Let's begin with a phenylalanine that sits on a helix of bacterial acyl carrier protein, an oily ring among acidic neighbors. That protein is our target, and our binder is an 84-residue helical minibinder.

Here is the target: MTTTLEGLRAILVKDYQLDPDAVTLDAPLEGLGIDSLGVAELMFTVEDQFRIRLSPDAVPLTTVGDVVRHIDELTAMQHGGDAQIGVVMMESSCVR

And here is the starting binder: SEEEEEKREAALKLARQALETIKNSDIEFEERSLRDLEDLERGERGGETIVELFERIKRKYQDFERRKPEVLERFLEAIRRVLQ

Backbone model:
């Protein structure tokens, strides 16, 4: 829970400029202002950062919690349960 | 073979997801694209593959925006991967 949700929240805050406090498990993605194209962009970012491959089978992703659960399911199937936060893959430093 | 059919089905599922994701305001183009995909799903080939269909769809948007072509390219990558 904490590693996957924390990684997803970081993506949403950084790339979608969302309030971290608004990113809760029950928050609808549409309520966060993320349309279907944005959801697709998000899920491809998730593939890259969590090092998973999304399933060809469509899965309804309505809330942040739906995405977290889906990431965890795919990670378990593909890596034996080693879900990692995207933060590890973001090696930017704040330089002036 | 059954393996080729499974790969084809996976590619078609991705293709349908892509069309739903990038819905556009050009109703005729959207209906044509869906019809072409449905023809491929039925095995009614006119010489166009799933990849070729989506390359053509991507080209439709390339001069107007960046988001849809970029998303379509990611779907194309996924489609090519499952067809390997």

Every complex here is a computed model, and every binding outcome a prediction drawn from it, with nothing measured.

The ring is the target's Phe44. The binder's second helix runs past it and the target's Leu37, Glu41, Glu47 and Asp48, while the first helix meets the target's loop around Pro56. All mutations are in the binder, each variant built on the current lead.

We start with Lys13→Tyr/Gln17→Asn/Arg74→Met/Arg81→Lys. On the target, Lys13 pairs with Asp57, Gln17 hydrogen-bonds to Pro56's backbone, Arg74 bridges to Glu47 and Asp48, and Arg81 touches Arg53. These mutations severely compromise predicted affinity. No reliable pose emerges, though lost salt bridges are a plausible cause.

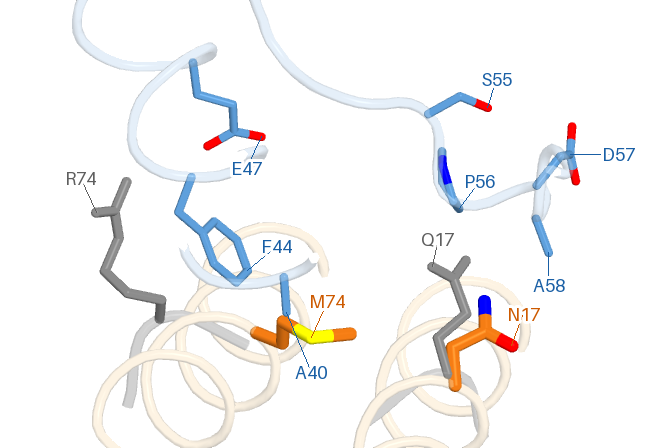
Arg74→Met/Gln17→Asn on the earlier pose, with old side chains gray, new ones orange and target residues, including Phe44 and Pro56, blue. Each close-up shows one of several predicted models, with close polar atoms joined by dashes; the text counts only contacts that most of the models share.

Now take Leu14→Gln/Thr21→Val/Ile22→Val/Arg81→Gln. Leu14 rests on target Pro56, Thr21 meets target Ser36 and Leu37, Ile22 grazes that leucine, and Arg81 touches target Arg53. In simulations, this variant is predicted to bind far less favorably than the current lead. Its placement is uncertain; perhaps polar glutamine covers the proline poorly.

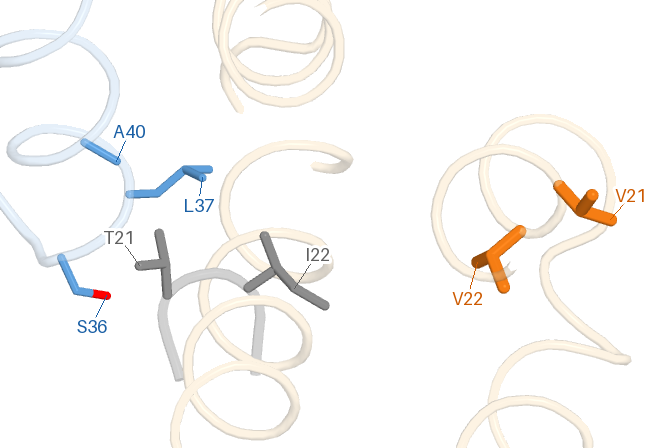
Thr21→Val/Ile22→Val on the earlier pose, near target Ser36, Leu37 and Ala40.

Lys23→Ala trims a first-helix residue with no lasting target contact. Once it is in the sequence, predicted affinity is much higher, and this becomes the current lead. The alanine makes no steady contact either, but the interface shifts. Binder Ser25 now meets target Leu37, and binder Glu28 hydrogen-bonds to the target's Ser36 backbone, near the like-charged Asp35. The binder loses Thr21's and Arg74's hydrogen bonds involving backbone, and Arg67's salt bridge to target Asp35. The benefit seems indirect, possibly reflecting alanine's preference for helices.

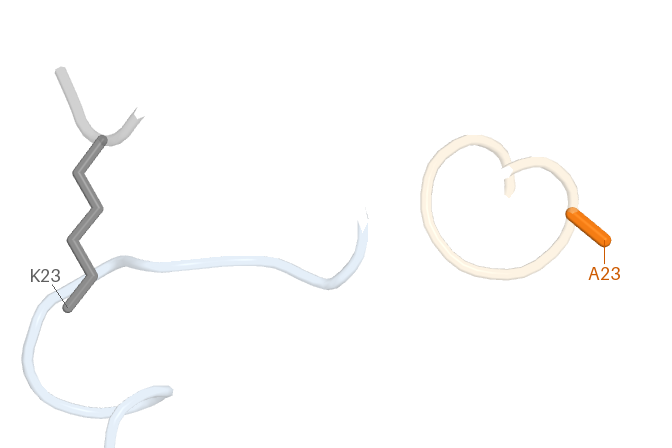
Lys23→Ala, with the old binder laid onto the new pose and no target residue close enough to draw.

Consider Leu14→Phe/Val71→Phe/Phe75→Leu/Arg81→Gln. On the target, Leu14 touches Pro56, Val71 touches Leu37 and Glu41, Phe75 meets Phe44, and Arg81 meets Arg53. We flag this one as predicted to be far looser than the current lead. The model cannot place it confidently. A ring at position 71 may crowd the target helix.

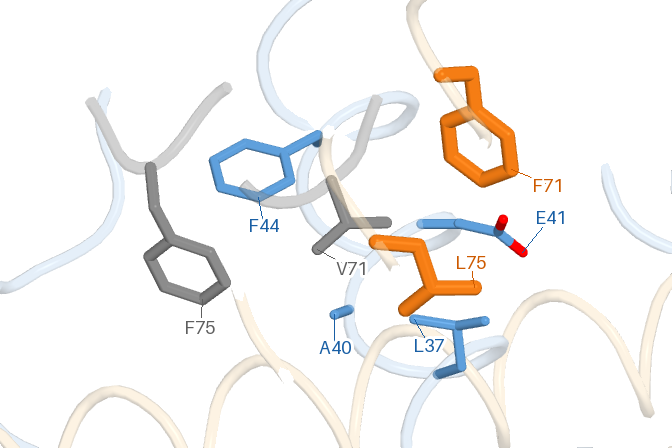
Val71→Phe/Phe75→Leu on the earlier pose, facing target Leu37, Glu41 and Phe44.

In Glu6→Arg/Gln17→Glu/Arg67→Lys/Phe75→Tyr, Glu6 has no steady partner, while the others engage the target's Pro56 loop, Leu37 and Glu41, and Phe44, respectively. The computed verdict is a binder likely much looser than the current lead. Lys67 keeps the Glu41 salt bridge but leaves Leu37, and Tyr75 still meets Phe44. Glu17 loses the backbone hydrogen bond and binder Lys13 slips off Pro56, so a weakened hold on the loop may contribute.

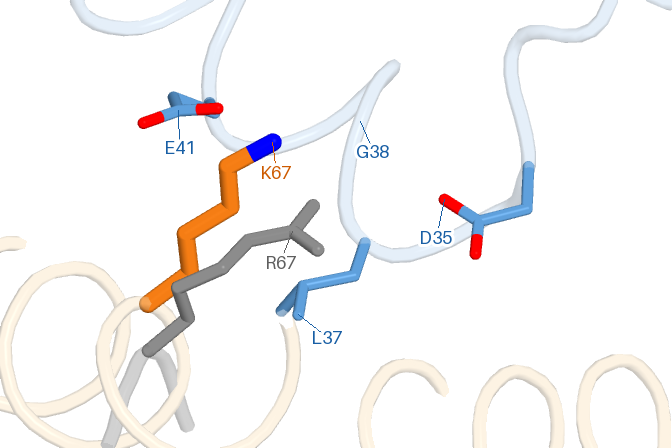
Arg67→Lys beside target Asp35, Leu37 and Glu41.

Next comes Glu6→Gln/Ala10→Glu/Asn24→Thr/Phe75→Ser. Glu6 is unengaged; on the target, Ala10 touches Pro56, Asn24 brushes Ser36, and Phe75 lies against Phe44. The mutations compromise predicted affinity. Glu10 keeps its contact and Thr24 settles against Ser36, but Ser75 hardly reaches Phe44, and binder Thr21 leaves target Leu37. Lost nonpolar packing probably outweighs a salt bridge gained between binder Arg74 and target Glu47.

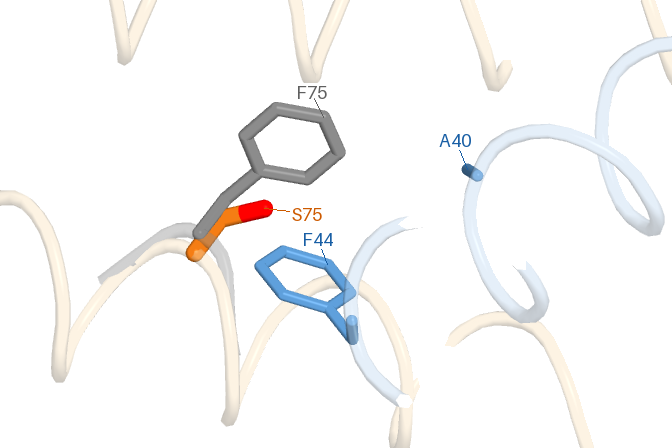
Phe75→Ser opposite target Ala40 and Phe44.

With Leu14→Trp/Ser25→Thr/Phe54→Asp/Ala78→Met, we change Leu14 on target Pro56, Ser25 on target Leu37, and two residues without steady contacts. In simulations, this variant is predicted to bind more favorably than the current lead, and replaces it. Trp14 spreads across the target's Leu54, Ser55 and Pro56, Thr25 adds a hydrogen bond to Leu37's backbone, and Met78 reaches target Phe44 and Glu47. Binder Asp54 stays unengaged, while Arg74 gains target Glu47 and Phe75 gains target Ala40. Broader packing plausibly helps, though no single mutation can take the credit.

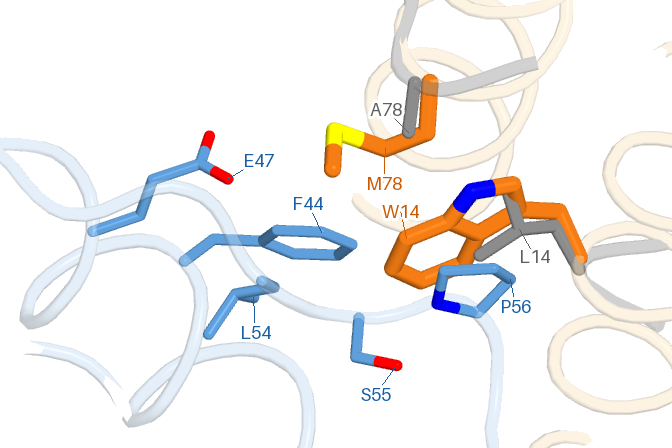
Leu14→Trp/Ala78→Met against target Phe44, Glu47, Leu54 and Pro56.

Turn to Lys13→Arg/Asn24→Pro/Glu28→Lys/Arg67→Tyr. Lys13 and Arg67 pair with target Asp57 and Glu41, respectively; Asn24 skims target Ser36, and Glu28 hydrogen-bonds to it. Once these are in, expected affinity is far lower. There is no dependable pose to inspect, but proline could disrupt the first helix, and tyrosine cannot form a salt bridge.

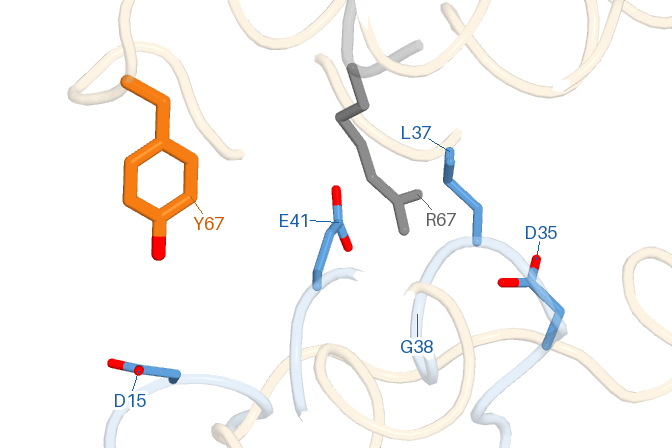
Arg67→Tyr on the earlier pose, near target Asp35, Leu37 and Glu41.

Phe64→Leu replaces a second-helix ring lying against target Asp35 and Leu37. The prediction flags it as probably far looser than the current lead. The complex no longer settles convincingly. Since this mutation comes alone, we can assign it the loss; presumably leucine cannot fill the space the flat ring occupies.

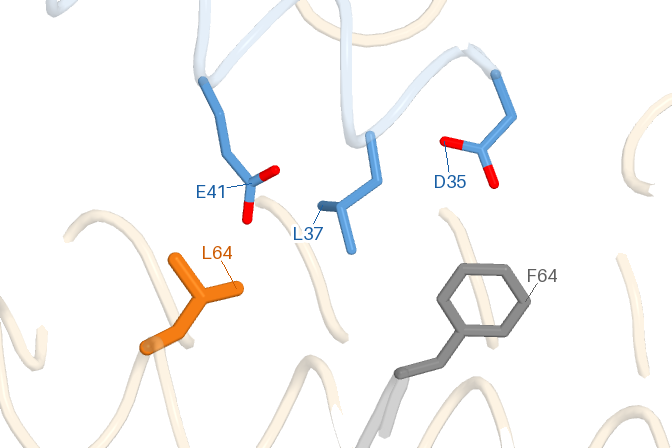
Phe64→Leu on the earlier pose, beside target Asp35, Leu37 and Glu41.

What about Gln17→Val/Thr25→Asn/Val71→Trp/Arg74→Phe? Gln17 and Thr25 hydrogen-bond to the target's backbone, Val71 touches its Leu37 and Glu41, and Arg74 pairs with its Glu47 and Asp48. The modelled result is a binder likely much looser than the current lead. Its contacts are unresolved, but lost polar bonds and tryptophan's bulk could both matter.

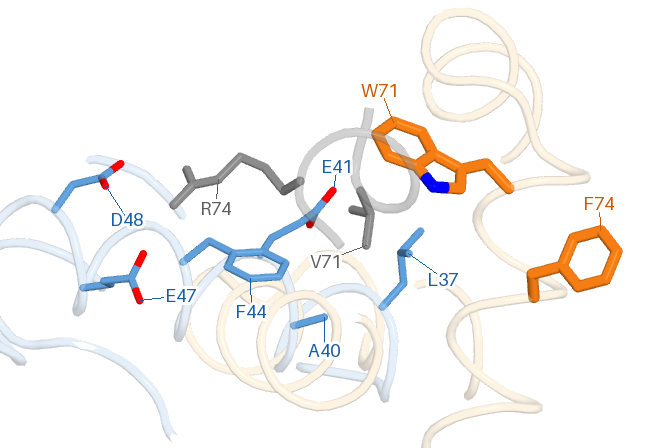
Val71→Trp/Arg74→Phe on the earlier pose, along target Leu37, Phe44, Glu47 and Asp48.

In Thr21→Asp/Arg67→Lys/Arg74→Met/Phe75→Val, the first two original residues touch target Leu37 and the other two target Phe44, with both arginines making salt bridges. These mutations sharply reduce predicted affinity. No trustworthy arrangement appears. Adding an acid and removing a positive charge probably suits this acidic surface poorly.

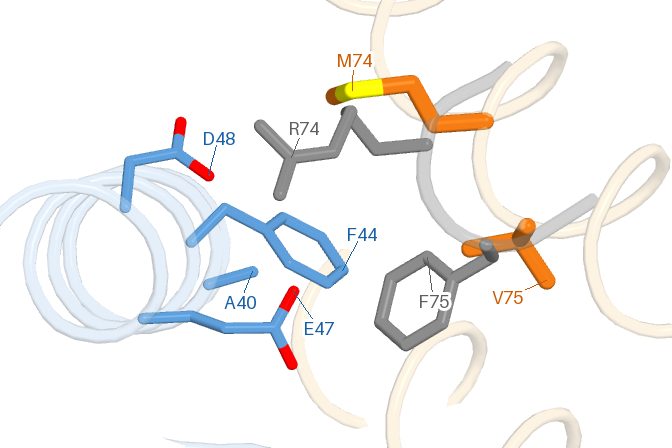
Arg74→Met/Phe75→Val on the earlier pose, by target Ala40, Phe44, Glu47 and Asp48.

Now try Trp14→Leu/Asp36→Glu/Val51→Glu/Phe64→Leu. Trp14 covers the target's loop and Phe64 its Asp35 and Leu37; the other two lack steady contacts. In simulations, the variant is predicted to bind far less favorably than the current lead. Leu14 retains only target Pro56, Leu64 just grazes Leu37, and neither glutamate engages. Reduced packing is the likely reason, consistent with Phe64→Leu alone.

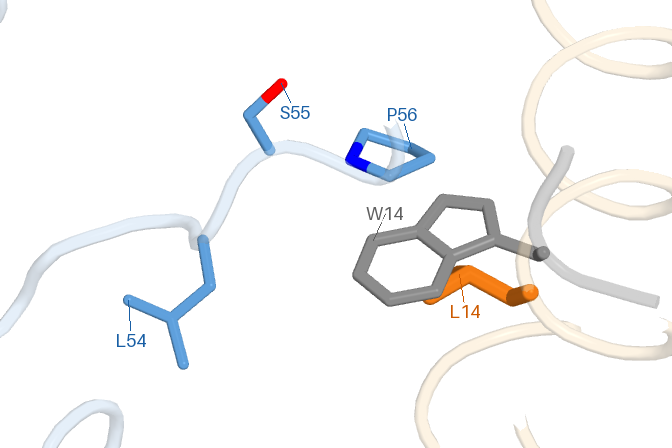
Trp14→Leu beside target Leu54, Ser55 and Pro56.

Arg81→Lys changes a residue that pairs with target Glu47 while pressing against the like-charged target Arg53. Once it is in, predicted affinity is about unchanged, and we keep the current lead. Lysine holds no steady contact, so perhaps losing an attraction and a repulsion roughly cancels out.

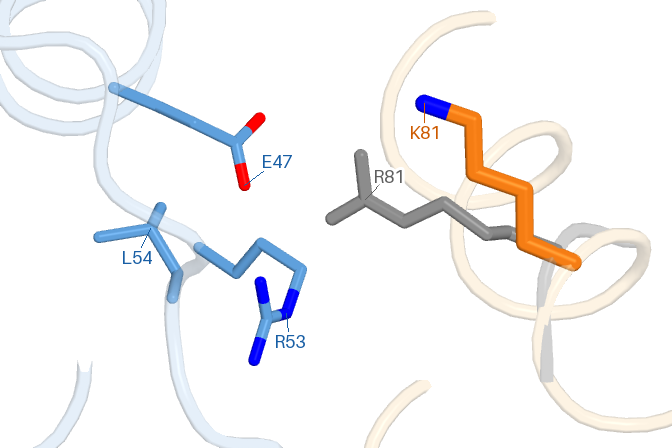
Arg81→Lys near target Glu47, Arg53 and Leu54.

Take Thr25→Arg/Glu28→Gln/Phe64→Arg/Arg74→Leu. The first three positions surround the target's Asp35, Ser36 and Leu37, and Arg74 spans its Phe44, Glu47 and Asp48. We flag a predicted fit far looser than the current lead. Without a credible pose, we can only suspect that arginines make poor neighbors for that leucine here, and that the lost salt bridges hurt.

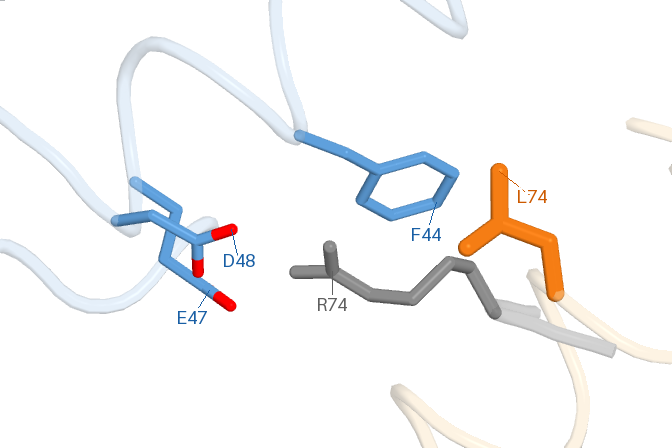
Arg74→Leu on the earlier pose, facing target Phe44, Glu47 and Asp48.

Then there is Glu28→Lys/Phe64→Tyr/Val71→Ile/Phe75→Glu. On the target, Glu28 bonds to Ser36, Phe64 and Val71 touch Leu37, and Phe75 covers Ala40 and Phe44. The calculation predicts a binder likely much looser than the current lead. Its position is unclear, though a charged glutamate against that nonpolar patch could be costly.

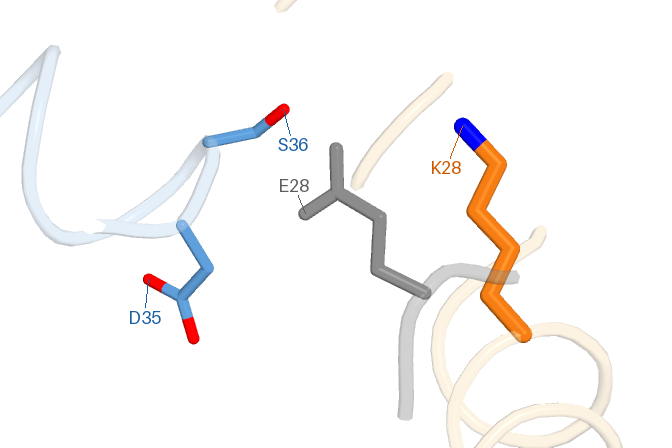
Glu28→Lys on the earlier pose, next to target Asp35 and Ser36.

Consider Trp14→Ile/Glu28→Tyr/Val71→Leu/Arg81→Ile, whose original residues have target partners including Pro56, Ser36, Leu37 and Glu47, respectively. These mutations greatly compromise predicted affinity. No firm pose explains why; less coverage of the loop is one possibility.

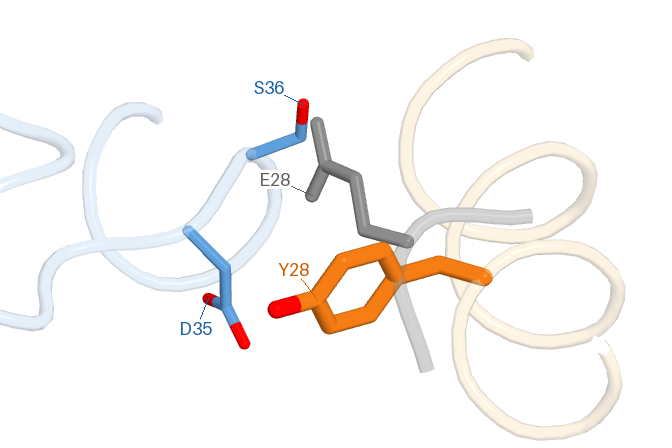
Glu28→Tyr on the earlier pose, next to target Asp35 and Ser36.

Our best design therefore carries Leu14→Trp/Lys23→Ala/Ser25→Thr/Phe54→Asp/Ala78→Met. It is predicted to bind far better than the start, with a confidently modelled interface.

Here is its sequence: SEEEEEKREAALKWARQALETIANTDIEFEERSLRDLEDLERGERGGETIVELDERIKRKYQDFERRKPEVLERFLEMIRRVLQ

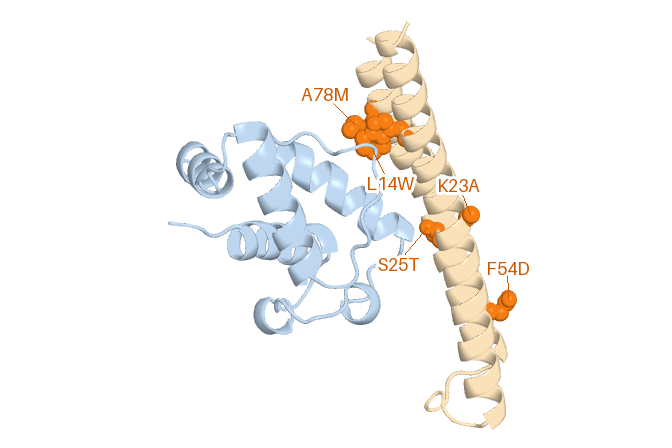
The final complex, with the target pale blue, the binder pale orange and side chains changed from the start as orange spheres.

So what does this target want? The predictions favor broad nonpolar contact: binder Phe64 and a compact Val71 against target Leu37, Phe75 and Met78 against target Phe44, and Trp14 across the target's Pro56 loop. Around these, they favor hydrogen-bonding side chains at binder positions 17, 25 and 28, and positive charges at 13, 67 and 74 facing the target's acids.

The cleanest evidence supports the binder's Phe64 and, away from the interface, Ala23, while position 81 tolerates lysine. The rest is inferred from combined mutations. With that caution, the predictions argue against shrinking the interface's aromatic residues, enlarging Val71, putting serine or glutamate at 75, or removing Arg74's charge.